The target is a YlxR domain-containing protein.

Target sequence: MSGRTRARACPERTCVGCRERAVKADLLRIVAIKDACVPDPRGTLPGRGAYVHPSPVCLDQAVRRRAFTRALRAPGALDTKALRQHVERTMVAEQATR

Starting nanobody, numbered sequentially along the chain: QVQLVESGGGLVQPGGSLRLSCAASGFTFKYASMNWYRQVPGQGLEWVTSISTLGVTAYADSVKGRFTVSRDNPKSTVSLQMNSLKPEDTGVYYCMAKIYSRVRSDHWGQGTQVTVSS

Every structure and effect described here comes from computational prediction, and none has been measured.

The first design, S50A/Y100E, is predicted to bind far more weakly than the starting nanobody, and no reliable complex emerges. Binder S50, in CDR2, rests against target V92, while Y100, in CDR3, covers target P56 and M91. Replacing an aromatic ring with a charge on that nonpolar patch is plausibly costly, though the lost serine hydroxyl may matter too.

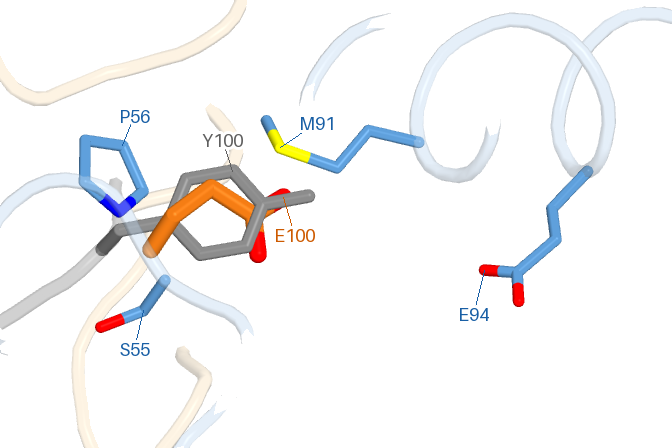
Y100E near target S55, P56, M91 and E94, with the old side chain in gray, the new one in orange and target residues in blue. Throughout, dashed lines are the polar contacts of just the one model drawn; a bond that most other predictions lack is treated as absent in the text.

S52P/T53S ranks far lower than the start, with no dependable binding mode. Both original CDR2 residues hydrogen-bond to target E88 and touch M91, and T53 also meets P56. Proline removes a hydroxyl and restricts the backbone, while serine lacks threonine's methyl group, so either could loosen the hold on E88.

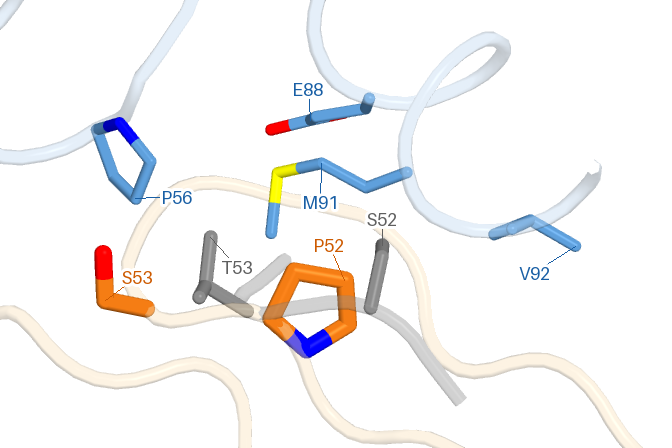
S52P/T53S beside target P56, E88, M91 and V92.

V56I/A58L is predicted to improve binding and becomes the current lead. These CDR2 positions keep their partners on a target helix: residue 56 lies against E88 and R89, and residue 58 against V92. Binder Y100 also gains contact with target S55. The larger hydrophobic side chains probably cover the helix more fully, though their contributions cannot be separated.

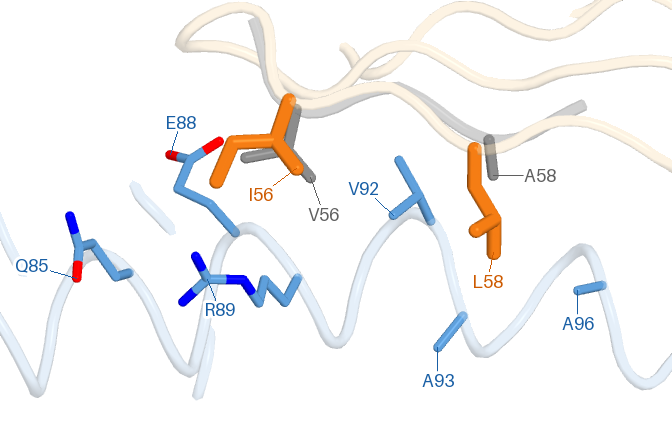
V56I/A58L along target E88, R89 and V92.

Adding S50Q/L54I to this lead is predicted to be strongly deleterious, and the nanobody's placement becomes uncertain. In the lead, S50 sits against target V92 and Q95, where glutamine may be too long. L54, in CDR2, touches target R84 and E88 and hydrogen-bonds to E88 through its backbone, an arrangement that isoleucine's branching could disturb.

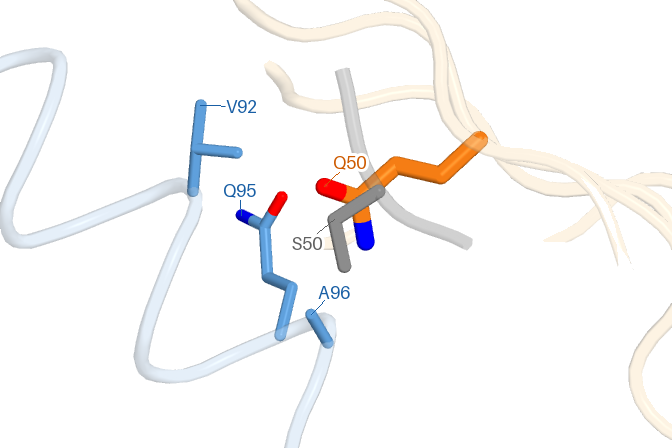
S50Q facing target V92, Q95 and A96.

With S50F/T53R, the design ranks far below the current lead and yields no trustworthy pose. Phenylalanine puts a large ring where serine fitted against target V92 and Q95. Arginine might seem a natural partner for target E88, but it gives up the short threonine hydroxyl already bonded there. Crowding at either site is a possible cause.

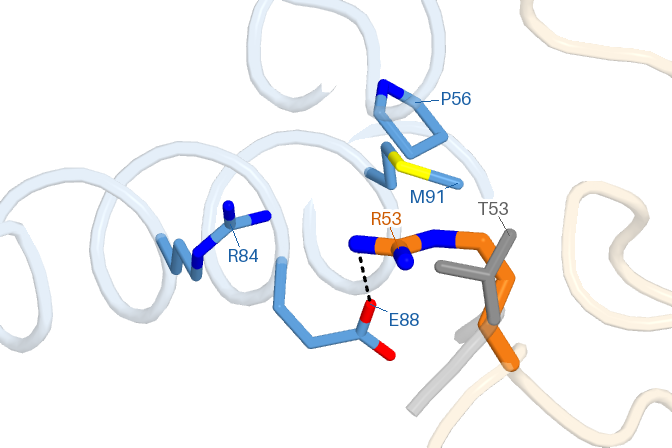
T53R near target P56, R84, E88 and M91.

N35Y/S50V is predicted to impair binding severely, again leaving the complex unresolved. Binder N35, in CDR1, touches target Q95, as does S50. Both swaps add bulk around that glutamine, which may have little room to spare.

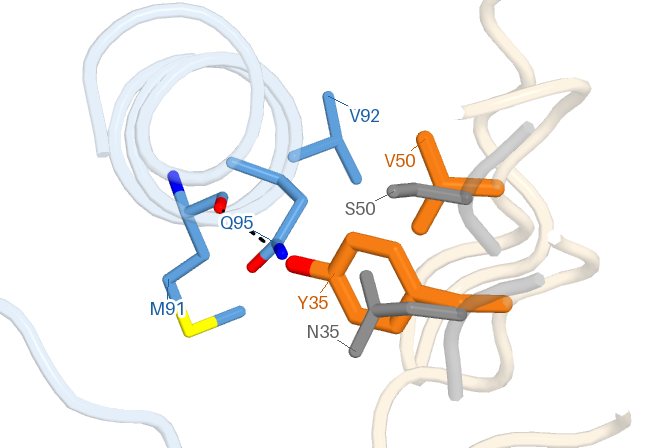
N35Y/S50V around target M91, V92 and Q95.

S50W/S52F also ranks far lower, without a credible docking arrangement. Large aromatics replace the serines that lie against target V92, Q95 and E88. They may hold the nanobody away from the helix, and phenylalanine cannot reproduce the hydrogen bond from S52 to E88.

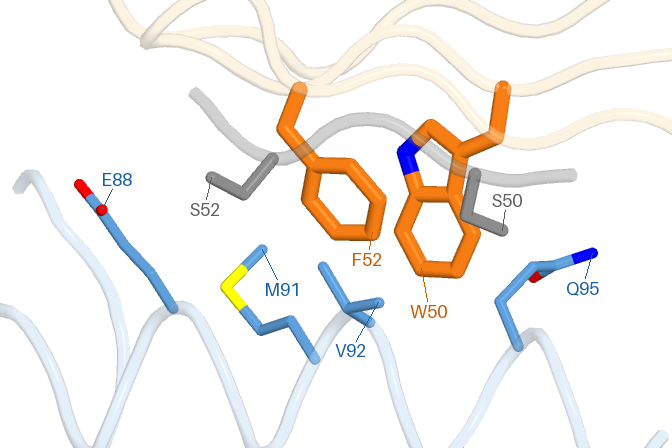
S50W/S52F against target E88, M91, V92 and Q95.

The CDR3 pair K98Q/Y100L is predicted to weaken binding greatly, and no pose can be trusted. Binder K98 only grazes target Q95, whereas Y100 lies across target S55, P56 and M91. The tyrosine therefore looks like the greater loss, since leucine is hydrophobic but has no broad, flat face.

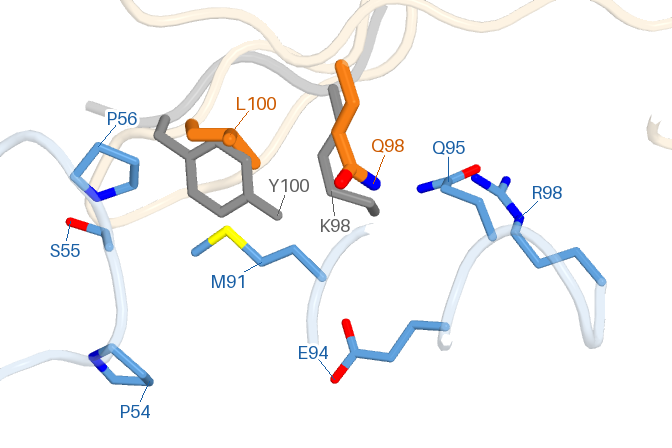
K98Q/Y100L with target S55, P56, M91 and Q95 nearby.

For S50D/L58I, the prediction is strongly deleterious, with no reliable placement. Both binder positions contact target V92 in the lead. Aspartate brings a charge next to that nonpolar side chain, which is probably unfavorable, and isoleucine reshapes the neighboring hydrophobic contact.

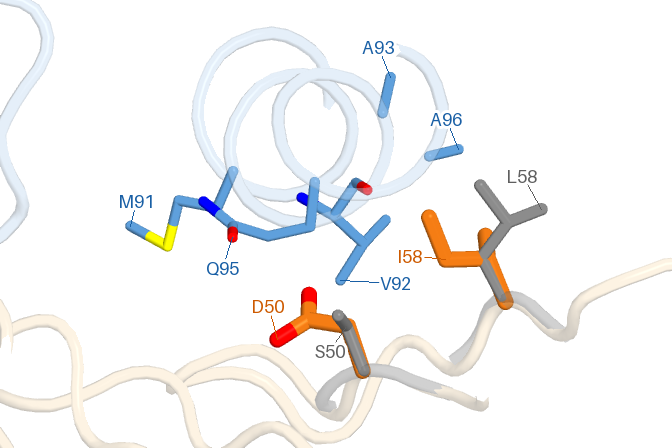
S50D/L58I laid onto the earlier design's pose, near target V92, Q95 and A96.

S33L/K98G ranks higher and takes over as the current lead. In CDR1, S33 only brushed target M91, but leucine settles against both M91 and Q95. Glycine at binder position 98 makes no lasting target contact, although removing the lysine may free space for that leucine.

The surrounding interface adjusts as well. Binder R104 gains a hydrogen bond to target Q95, despite approaching the like-charged target R98, and binder T53 trades target M91 for P56. Binder W47 and S50 lose contact with Q95. Better coverage of M91 is a plausible source of the gain, but neither swap was tried alone.

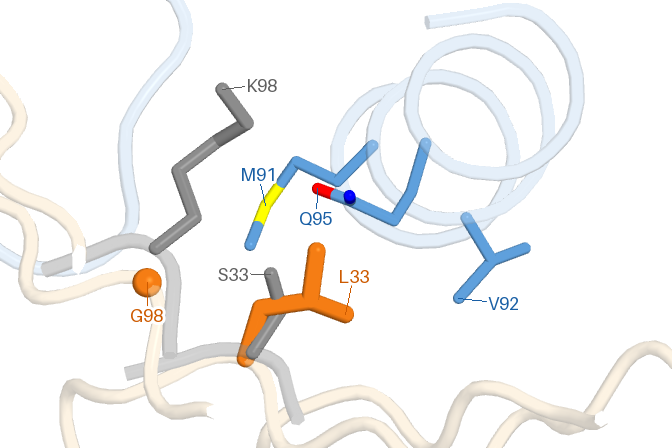
S33L/K98G next to target M91, V92 and Q95.

L54E/V103T is predicted to be beneficial, and both swaps carry forward into a new lead. E54 keeps the leucine's contacts with target R84 and E88 and restores a backbone hydrogen bond to E88 seen in earlier designs. Binder S52 again touches target M91. Position 103, in CDR3, has no persistent target contact before or after.

The contacts explain this result only partly. Glutamate might suit the positive R84, but no salt bridge appears, and it also sits near the negative E88.

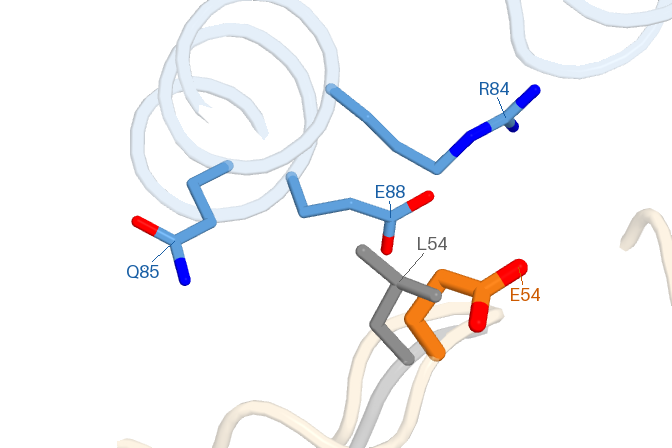
L54E beside target R84, Q85 and E88.

Y31D/R102K ranks lower than the current lead. In CDR1, Y31 lies against target P56, V57 and D60 and hydrogen-bonds to D60. Aspartate keeps only the V57 contact and puts its negative charge near D60. In CDR3, lysine preserves the salt bridge to target E20 but loses arginine's contacts with target C18 and H53. Reduced coverage at both sites and charge repulsion could all contribute.

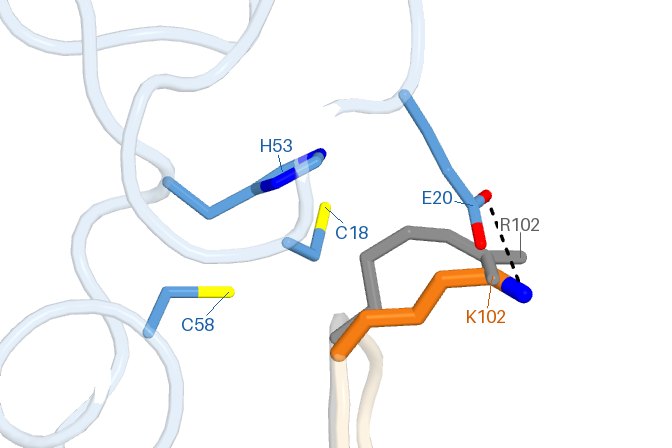
R102K among target C18, E20, H53 and C58.

L33G/S101Y is predicted to bind much more weakly, and the modelled complex is unreliable. Glycine removes the side chain that covered target M91 and Q95. Binder S101, in CDR3, hydrogen-bonds to target S55 through its backbone. Tyrosine could make that bond in principle, but its bulk may displace the loop.

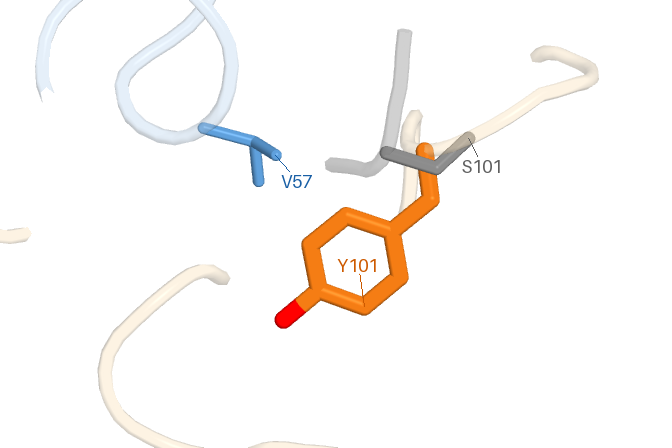
S101Y laid onto the earlier design's pose, near target V57.

N35Q/S52Y falls far below the lead in rank, with no convincing pose. Glutamine lengthens a side chain that already reaches target Q95. Tyrosine retains a hydroxyl but carries it much farther out than S52, probably too far to keep the same bond to target E88.

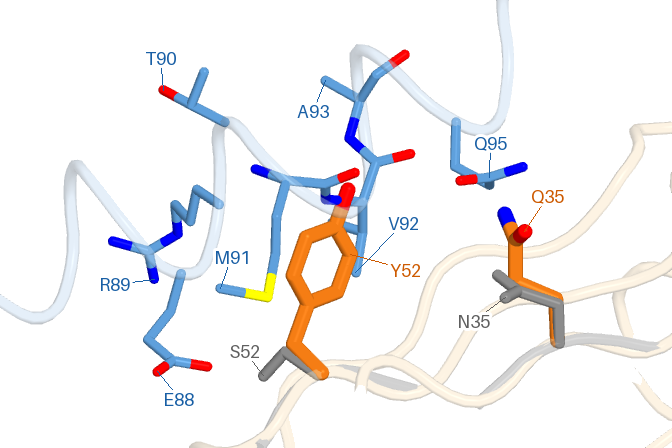
N35Q/S52Y laid onto the earlier design's pose, by target E88, M91, V92 and Q95.

T53S/R104G is predicted to be deleterious. S53 still touches target P56 and keeps the backbone hydrogen bond to E88, but the side-chain bond disappears, suggesting that threonine's methyl helps orient its hydroxyl. G104 loses the bond to target Q95. Binder Y100 also slips off target P56, and S101 no longer bonds to target S55. Any relief from removing a positive charge near target R98 appears insufficient to offset these losses.

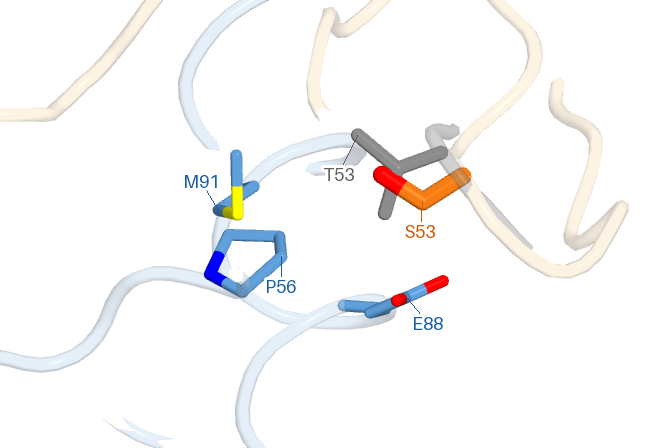
T53S near target P56, E88 and M91.

S50P/L58W ranks much lower than the current lead. Both original residues rest against target V92, but proline only skims it and tryptophan makes no sustained target contact. Binder L33 and W47 now reach V92, while I56 loses target R89. The pattern suggests a shifted fit along the helix, in which the larger hydrophobic residue finds no useful place.

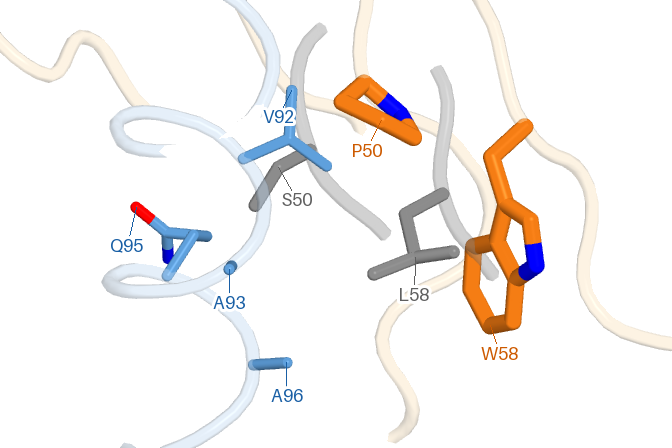
S50P/L58W near target V92, A93, Q95 and A96.

L33Y/Y100F is predicted to impair binding sharply. Y33 leaves target Q95, touches P56, E88, M91 and V92, and hydrogen-bonds to E88, while F100 keeps the tyrosine's partners. Elsewhere, binder S52 loses target M91, S101 loses its bond to target S55, and the framework residue Y37 switches its hydrogen bond to the backbone of target Q95. These contacts do not readily explain so large a drop. Y33 may crowd the interface, or the hydroxyl of Y100 may matter in a way they do not reveal.

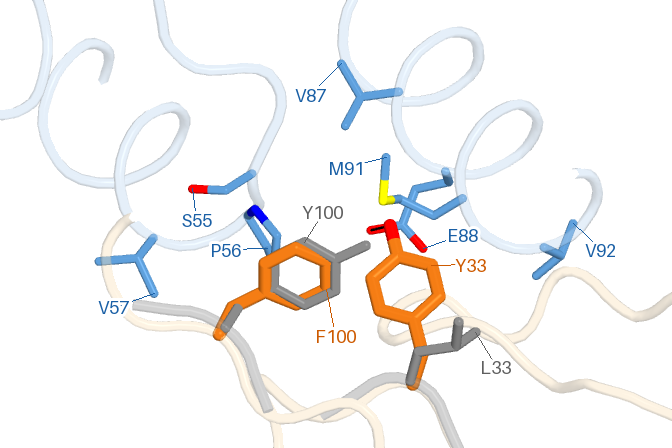
L33Y/Y100F with target S55, P56, E88, M91 and V92.

Y100K/R104K ranks far lower than the lead. K100 makes only glancing contact with the target patch around S55, P56 and M91, and with the acidic E94 nearby. K104 keeps arginine's charge but loses its hydrogen bond to target Q95. Flexible lysines seem to be poor substitutes for the flat groups they replace.

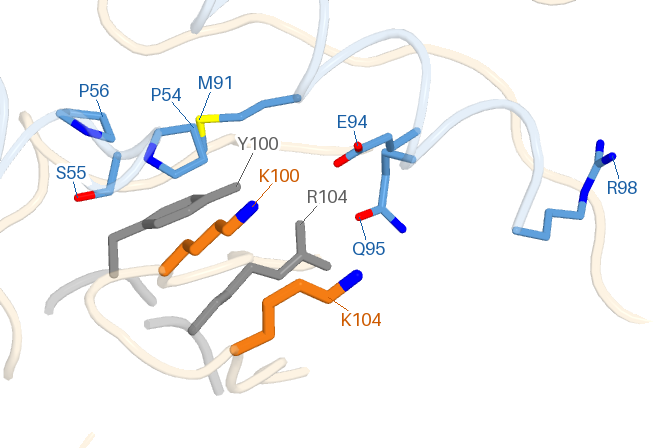
Y100K/R104K near target S55, P56, M91, E94, Q95 and R98.

The best design overall carries S33L/L54E/V56I/A58L/K98G/V103T. It ranks far above the starting nanobody, and its interface is predicted with confidence.

Final sequence: QVQLVESGGGLVQPGGSLRLSCAASGFTFKYALMNWYRQVPGQGLEWVTSISTEGITLYADSVKGRFTVSRDNPKSTVSLQMNSLKPEDTGVYYCMAGIYSRTRSDHWGQGTQVTVSS

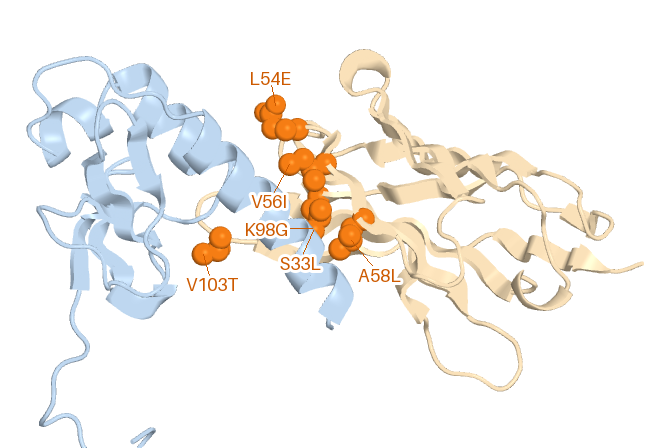
The final complex, with the target in pale blue, the binder in pale orange and side chains that differ from the start as orange spheres.

For this target, the predictions favor medium-sized hydrophobic side chains along the helix that runs through E88, M91, V92 and Q95. Binder L33 covers M91 and Q95, I56 lies against E88 and R89, and L58 meets V92. Between them, the favored residues are small and polar: S50 beside V92, with S52 and T53 hydrogen-bonding to E88. Binder N35, Y37 and R104 surround target Q95, the last two supplying hydrogen bonds.

Around target P56, the predictions favor tyrosines at binder positions 31 and 100, with S101 bonding to target S55 through its backbone. Binder R102 pairs with target E20 while also touching C18 and H53. The best design further accommodates glutamate at binder position 54, glycine at 98 and threonine at 103, though their individual value is unknown.

The predictions argue against bulk at binder positions 35, 50 and 52, large aromatics at 33 and 58, and a negative charge facing target D60. Every design that replaced S50, S52 or Y100 ranks far lower, even those with conservative swaps. Because all swaps came in pairs, these repeated patterns are firmer guidance than any verdict on a single substitution.